The target is the HicA family toxin of a type II toxin-antitoxin system, from Patescibacteria group.

Target sequence: MGTHCSERELIKKLKRLGFDGPESGGNHKLMNRDGKKVSLPHANGHHDIAVKLLFKILKEGGVTKEEWRGT

Starting nanobody, numbered sequentially along the chain as shown: QVQLQESGGGLVQAGGSLRLSCAASGSISYINAMGWYRQAPGKEREFVAGIYRPGRAYYADSVKGRFTISRDNAKNTVYLQMNSLKPEDTAVYYCAVSTKGGGARYLRTEEGWDYWGQGTQVTVSS

Every structure and every change in binding described here comes from computer modelling; none of it has been measured in the lab.

Round 1. Two mutations are made in the starting nanobody: P54A in CDR2 and S98T near the start of CDR3. What happens to binding?

Prediction: The pair is predicted to strengthen binding, and both mutations are carried forward. In the starting model, Pro54 packs on the target's Leu17 and Glu67; Ala54 keeps only the Glu67 contact. Neither Ser98 nor Thr98 has a steady contact with the target. The contacts therefore don't explain the gain, and it can't be assigned to either mutation.

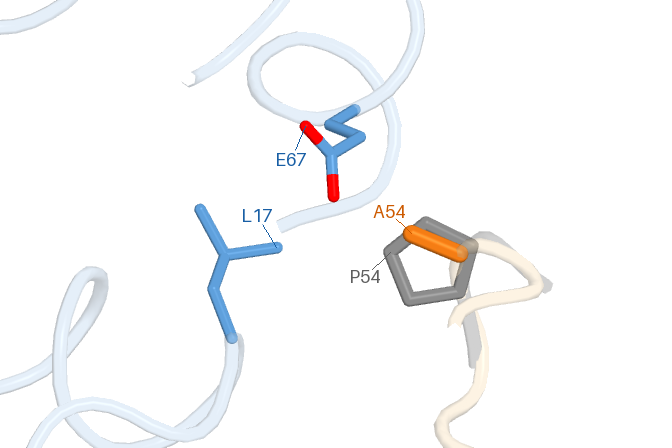
Close-up of P54A with the target's Leu17 and Glu67; the old side chain is gray, the new one orange and the target's residues blue. The close-ups each come from a single predicted structure, whose polar contacts are dashed; a bond that most other predictions lack is treated as absent in the text.

Round 2. The parent sequence now carries Ala54 and Thr98. Two neighbours in CDR3 are changed: R105Y and Y106R. Does the interface notice?

Prediction: Hardly; the pair is predicted to be tolerated, with binding about the same, so the parent sequence stays as it is. Arg105 forms a salt bridge with the target's Asp20, and Tyr106 makes only marginal contact with that residue. In the variant, neither position has a steady contact. Losing a salt bridge would usually be expected to cost something, but no clear cost appears, and the contacts don't show why.

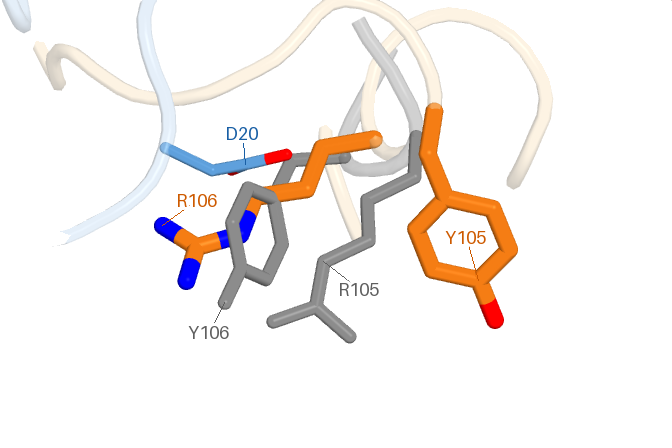
Close-up of R105Y and Y106R with the target's Asp20.

Round 3. Two CDR2 tyrosines and one CDR3 tyrosine are replaced together: Y52T, Y58I and Y106K. How does the parent sequence compare with this triple variant?

Prediction: The parent sequence is far better; the triple change is predicted to be severely damaging and is dropped. In the parent, Tyr52 packs on the target's Leu17 and Gly18, while Tyr58 hydrogen-bonds to Asp34 and packs on it. Tyr106 only grazes Asp20. The variant has no reliable modelled pose, so its new contacts can't be read. One likely factor is that threonine and isoleucine both lack the broad aromatic ring that tyrosine offers, though the three mutations aren't separated.

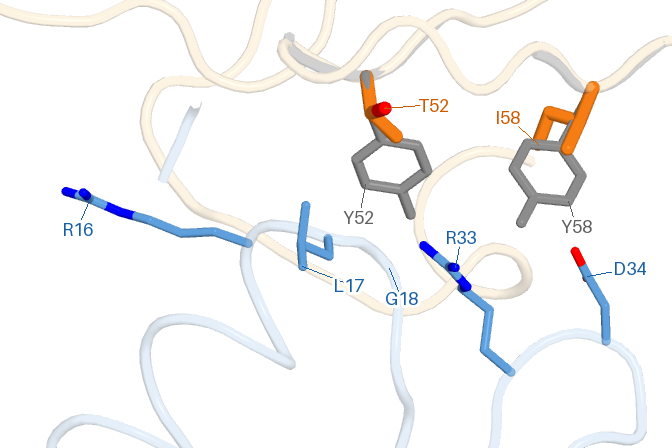
Close-up of Y52T and Y58I, laid onto the earlier design's pose, with the target's Arg16, Leu17, Gly18, Arg33 and Asp34.

Round 4. One mutation falls in CDR1, N32G, and two in CDR3, G102I and Y106E. Do they help or hurt together?

Prediction: Together they are predicted to be advantageous, and all three join the parent sequence. Asn32 gives up a side-chain hydrogen bond to the backbone of the target's Arg16, along with its packing there, and Gly32 has no steady contact. Residue 102 keeps its backbone-to-backbone hydrogen bond with Lys15. Glu106 gains a salt bridge with Lys15, where Tyr106 had only a marginal contact with Asp20. Elsewhere, Tyr52 now also packs on Arg16, and Ala104 gains backbone hydrogen bonds to Gly18 and Asp20 as Gly103 loses its own to Asp20. The opposite charges of Glu106 and Lys15 probably contribute, but no single mutation can take the credit.

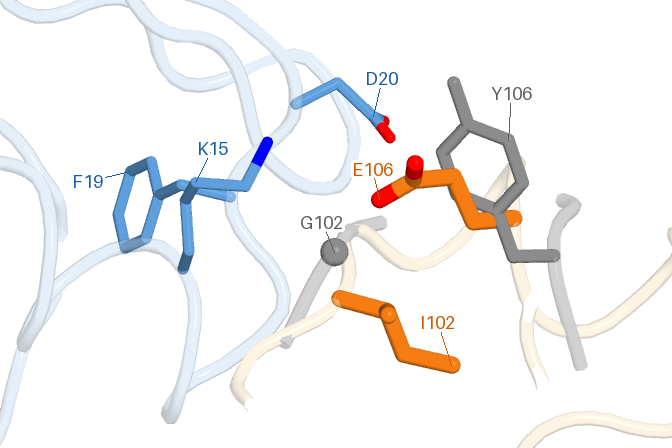
Close-up of G102I and Y106E with the target's Lys15, Phe19 and Asp20.

Round 5. The parent sequence now also has Gly32, Ile102 and Glu106. R56F in CDR2 is combined with G101Y and I102V in CDR3. What becomes of the interface?

Prediction: The modelled interface deteriorates severely, and the parent sequence is kept. Arg56 forms salt bridges with the target's Asp34 and Glu67 and packs on Arg33, despite the like charge there. Gly101 lies close to Lys15 and Arg16 with little real contact, and Ile102 holds Lys15 through its backbone. No dependable pose emerges for the variant. Phenylalanine has no charge with which to answer the two acids, a plausible part of the loss.

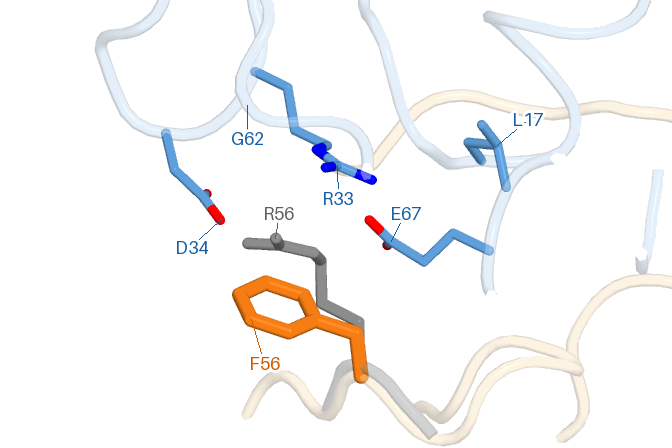
Close-up of R56F, laid onto the earlier design's pose, with the target's Leu17, Arg33, Asp34, Gly62 and Glu67.

Round 6. This time the charge at position 56 is kept, with R56K in CDR2, and R105Y is added in CDR3. Is lysine a fair stand-in for arginine?

Prediction: Not a full one: the pair is predicted to weaken binding, and neither mutation is kept. Lys56 still packs on the target's Arg33 and bridges to Asp34, but the salt bridge to Glu67 is gone. Tyr105 keeps the contacts Arg105 has in this parent, a backbone hydrogen bond to Asp20 and packing on it. The lost Glu67 bridge is thus the likelier source of the drop, although the two mutations are tested only as a pair.

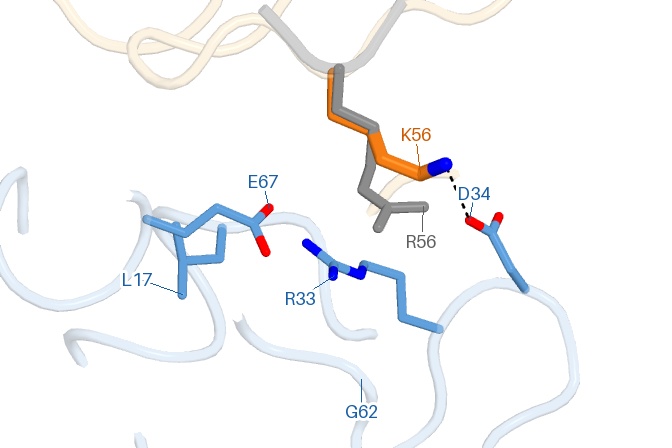
Close-up of R56K with the target's Leu17, Arg33, Asp34, Gly62 and Glu67.

Round 7. Y58I in CDR2 meets two new positive charges in CDR3, I102R and G103K. Can the interface accept them?

Prediction: It is predicted to bind far more weakly, so the parent sequence stands. Tyr58 hydrogen-bonds to the target's Asp34 and packs on it; Ile102 makes its backbone hydrogen bond with Lys15; Gly103 sits near Lys15, Gly18, Phe19 and Asp20 without firm contact. The variant's pose is too uncertain to interpret. Isoleucine's lack of a polar group to hydrogen-bond with Asp34 may matter, as may the added positive charge near Lys15.

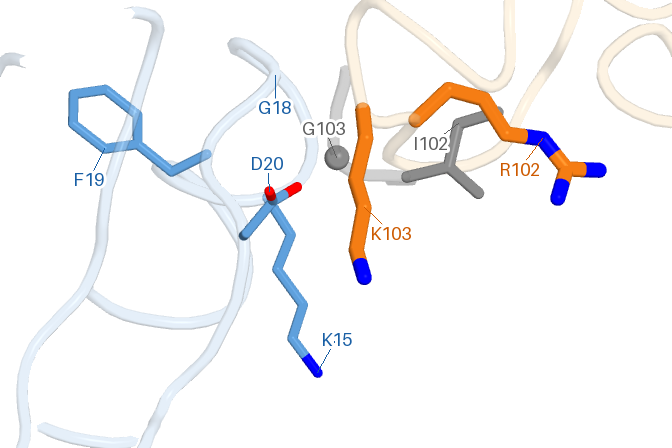
Close-up of G103K and I102R with the target's Lys15, Gly18, Phe19 and Asp20.

Round 8. R56A trims the CDR2 arginine to a small side chain, while G101R puts a large, charged one into CDR3. Where does that leave binding?

Prediction: Much weaker, according to the model, and the parent sequence is unchanged. Arg56 supplies the salt bridges to the target's Asp34 and Glu67, and Gly101 lies beside Lys15 and Arg16. The new contacts are unknown, because no trustworthy pose is found. Alanine can't replace arginine's charge, and an arginine at 101 would add positive charge near two basic residues; either could contribute.

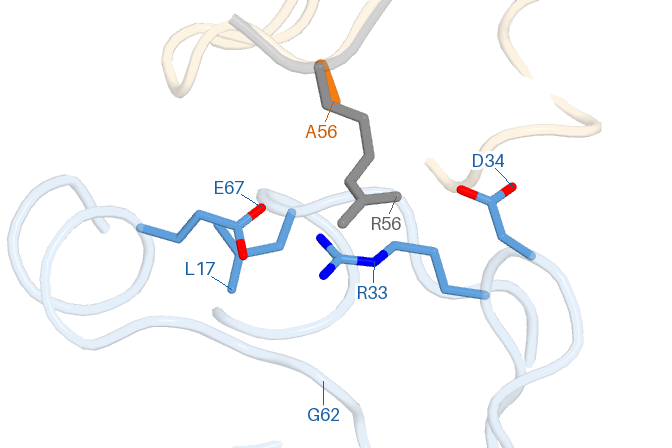
Close-up of R56A, laid onto the earlier design's pose, with the target's Leu17, Arg33, Asp34, Gly62 and Glu67.

Round 9. Two tyrosines are changed, one in CDR1 by Y30L and one in CDR2 by Y52G. Are these rings needed?

Prediction: The model suggests that at least one is, since the pair is predicted to be severely damaging and is set aside. Tyr30 packs on the target's Arg16, and Tyr52 packs on Arg16, Leu17 and Gly18. With both replaced, the modelled pose is no longer reliable. Glycine has no side chain to cover that surface, which probably accounts for some of the loss, but the share due to Y30L remains unknown.

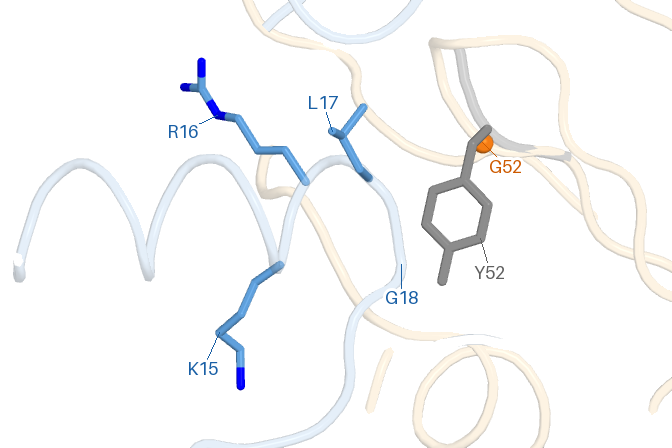
Close-up of Y52G, laid onto the earlier design's pose, with the target's Lys15, Arg16, Leu17 and Gly18.

Round 10. R56Q keeps a polar side chain in CDR2 but removes its charge, and G101L adds a greasy one in CDR3. Is polarity enough?

Prediction: Not in this combination; the modelled interface deteriorates severely and the parent sequence remains. Before the change, Arg56 bridges to the target's Asp34 and Glu67, and Gly101 has only slight contact with Lys15 and Arg16. Afterwards there is no settled pose to compare. Glutamine is neutral, so the loss of charge pairing is a reasonable suspect, with the bulkier residue at 101 as another.

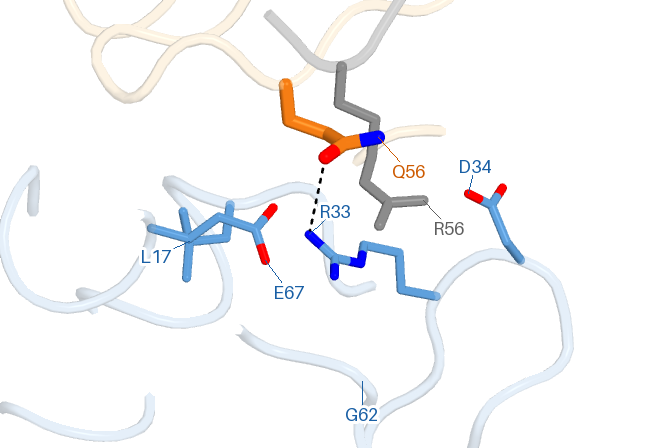
Close-up of R56Q with the target's Leu17, Arg33, Asp34, Gly62 and Glu67.

Round 11. Y30W swaps one aromatic for another in CDR1, while G101Q and R105P alter CDR3. What does the model make of the trio?

Prediction: It is predicted to weaken binding greatly, so none of the three is kept. Trp30 still packs on the target's Arg16, as Tyr30 does. Gln101 gains packing on Lys12 and Arg16, and Pro105 still packs on Asp20 but loses the backbone hydrogen bond there. Ile102 also loses its backbone bond with Lys15, and Ala104 its backbone bond to Asp20. The likely problem is this disturbed CDR3 backbone, which the extra packing doesn't offset.

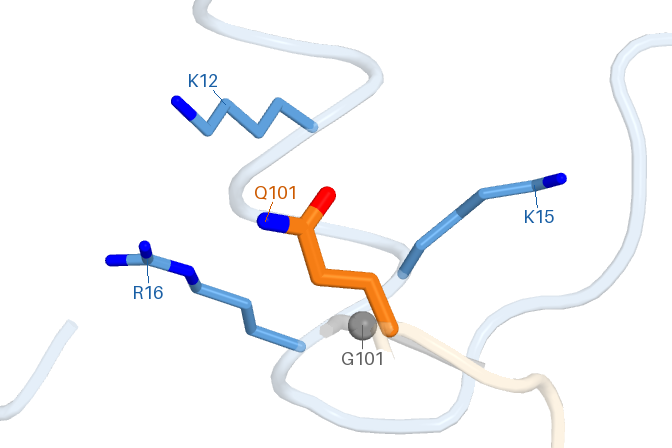
Close-up of G101Q with the target's Lys12, Lys15 and Arg16.

Round 12. Y58R places a positive charge in CDR2, and A104F places a large ring in CDR3. Do the new side chains improve on the old?

Prediction: No, the two are predicted to weaken binding, a plain loss rather than a collapse, and the parent sequence is retained. Arg58 exchanges Tyr58's hydrogen bond and packing for a salt bridge with the target's Asp34. Phe104 packs on Gly18 and Arg33 and keeps the backbone hydrogen bond to Asp20, but the one with Gly18 disappears. The new contacts evidently don't compensate in the model, though which mutation costs more is unclear.

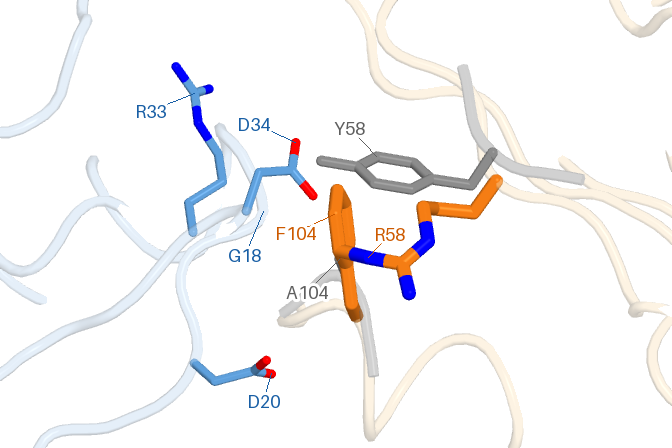
Close-up of A104F and Y58R with the target's Gly18, Asp20, Arg33 and Asp34.

Round 13. Y30R in CDR1 is joined by two larger side chains in CDR3, G101Y and G103I. Does more contact surface bring better binding?

Prediction: It doesn't here; the trio is predicted to be highly damaging and is discarded. Arg30 ends up near the target's Arg16, like charge beside like charge, where Tyr30 had packed. Tyr101 packs on Lys15 and Arg16, Ile103 packs on Asp20, and Ala54 picks up Gly70. Against that, Tyr52 loses its packing on Arg16, and the backbone hydrogen bonds from Ile102 to Lys15 and from Ala104 to Asp20 vanish. Charge repulsion at position 30 may add to these losses.

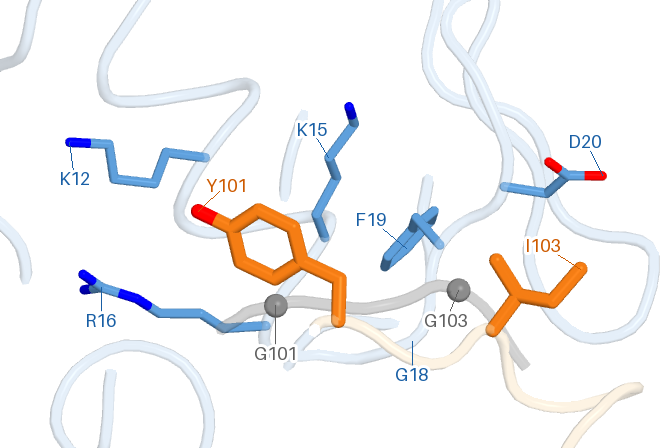
Close-up of G103I and G101Y with the target's Lys12, Lys15, Arg16, Gly18, Phe19 and Asp20.

Round 14. R56Q returns in CDR2, now alongside R105L in CDR3. How does binding respond?

Prediction: Binding is predicted to fall sharply, and the parent sequence carries on. Gln56 manages a hydrogen bond to the target's Glu67, but Arg56's two salt bridges and its packing on Arg33 are gone. Ala54 also loses its packing on Glu67. Leu105 keeps both the backbone hydrogen bond to Asp20 and the packing there. That contrast points toward position 56, where a neutral side chain probably can't match arginine's charge pairing.

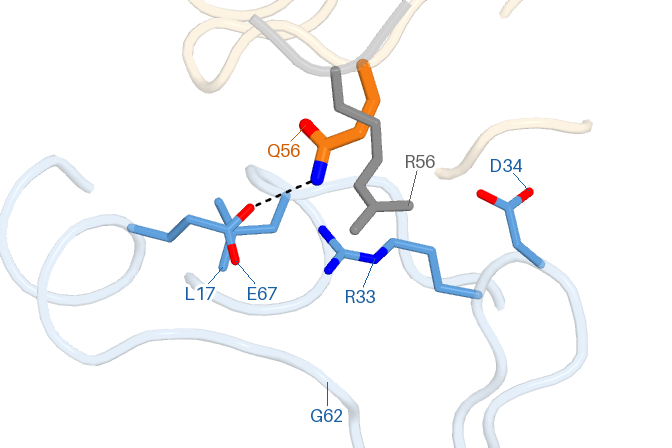
Close-up of R56Q with the target's Leu17, Arg33, Asp34, Gly62 and Glu67.

Round 15. R53K is a conservative mutation in CDR2; G103Q and R105D are bolder ones in CDR3. Is the combination acceptable?

Prediction: It is predicted to be severely damaging, and the parent sequence stays. Arg53 has only a glancing contact with the target's Gly70, and Gly103 is similarly loose beside Lys15, Gly18, Phe19 and Asp20. Arg105 packs on Asp20 and hydrogen-bonds to it through its backbone. The variant yields no dependable pose. Asp105 would bring negative charge toward the negative Asp20, a possible cause that this round can't isolate.

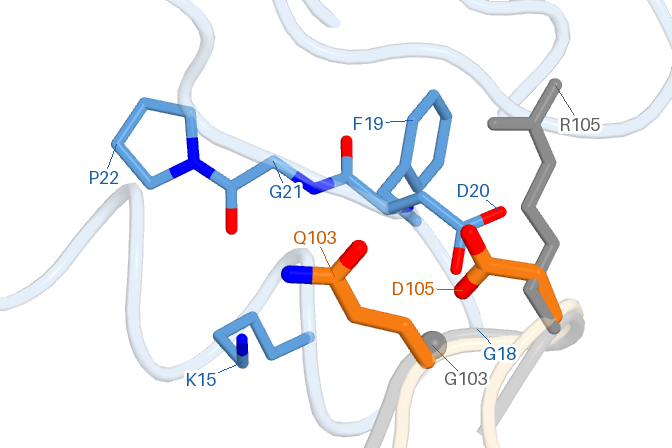
Close-up of G103Q and R105D, laid onto the earlier design's pose, with the target's Lys15, Gly18, Phe19, Asp20, Gly21 and Pro22.

Round 16. Methionine replaces two CDR2 residues, R56M and Y58M, and R105K makes a like-for-like charge swap in CDR3. Can flexible, greasy side chains do the job?

Prediction: The model says no: the interface deteriorates severely and the parent sequence is kept. Arg56 and Tyr58 both engage the target's Asp34, the first by a salt bridge and the second by a hydrogen bond, and Arg56 also bridges to Glu67. What replaces these contacts is unclear, since the pose isn't reliable. Methionine is uncharged and weakly polar, so it probably serves these acids poorly.

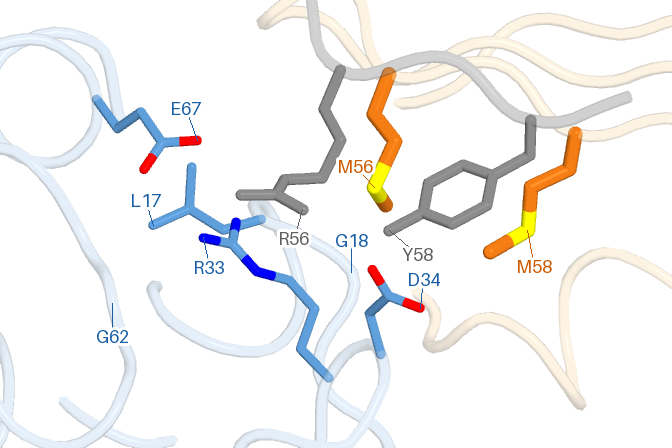
Close-up of R56M and Y58M with the target's Leu17, Gly18, Arg33, Asp34, Gly62 and Glu67.

Round 17. R56Y offers a ring with a polar tip in CDR2, and G101M lengthens the side chain in CDR3. Does tyrosine succeed at position 56?

Prediction: Not alongside G101M; the pair is predicted to weaken binding greatly, and neither mutation is adopted. The parent's Arg56 packs on the target's Arg33 and bridges to Asp34 and Glu67, while Gly101 stays lightly placed by Lys15 and Arg16. No settled pose shows what Tyr56 or Met101 would do. Tyrosine's lack of positive charge may be part of the reason.

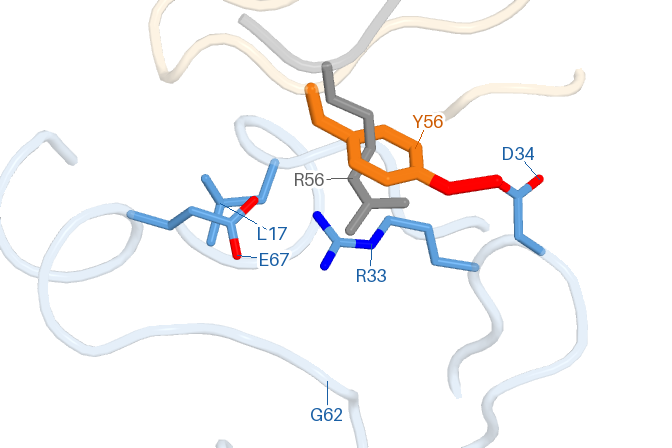
Close-up of R56Y with the target's Leu17, Arg33, Asp34, Gly62 and Glu67.

The overall best is therefore the parent sequence left by round 4, carrying N32G, P54A, S98T, G102I and Y106E. It is predicted to bind far better than the starting nanobody, with only moderate confidence in its modelled interface.

Best sequence: QVQLQESGGGLVQAGGSLRLSCAASGSISYIGAMGWYRQAPGKEREFVAGIYRAGRAYYADSVKGRFTISRDNAKNTVYLQMNSLKPEDTAVYYCAVTTKGIGARELRTEEGWDYWGQGTQVTVSS

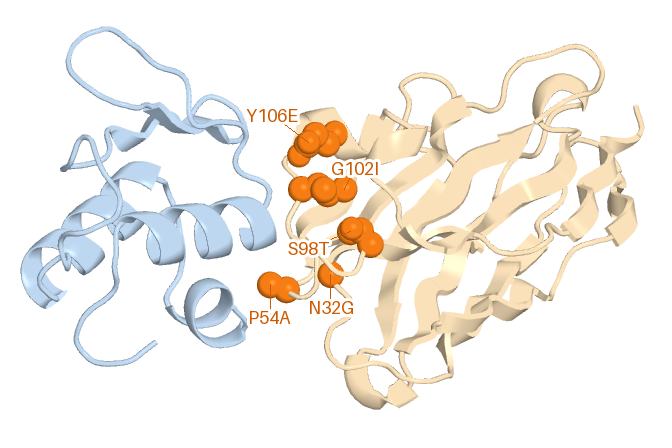
The whole final complex, with the target in pale blue, the binder in pale orange and the side chains that differ from the start as orange spheres.

What does this target want from a binder? The predictions favor a positive charge at position 56, facing the target's Asp34 and Glu67. Arginine looks best: every replacement tried there comes with a loss, and lysine's round is milder than those with neutral residues, though a partner mutation is always present. Tyrosine is favored at 58, beside Asp34, and at 52, over Arg16, Leu17 and Gly18. Position 30 also appears to suit tyrosine against Arg16; even tryptophan, which keeps that packing, appears only in a losing combination.

In CDR3, the predictions favor preserving the backbone hydrogen bonds to Lys15, Gly18 and Asp20. Ile102 and a small Ala104 accompany them in the best design, and Glu106 adds a charge pair with Lys15. Glycine seems the safer choice at 101 and 103, since every larger residue tried there belongs to a much weaker variant, but never alone. Position 105 looks more forgiving: tyrosine is tolerated in one round and keeps its Asp20 contacts in another.

What to avoid, then, is neutralizing position 56, adding positive charge beside Arg16 or Lys15, and trading CDR3 backbone bonds for extra bulk. Since the mutations came in groups, each of these lessons is a lead to test singly, not a settled rule.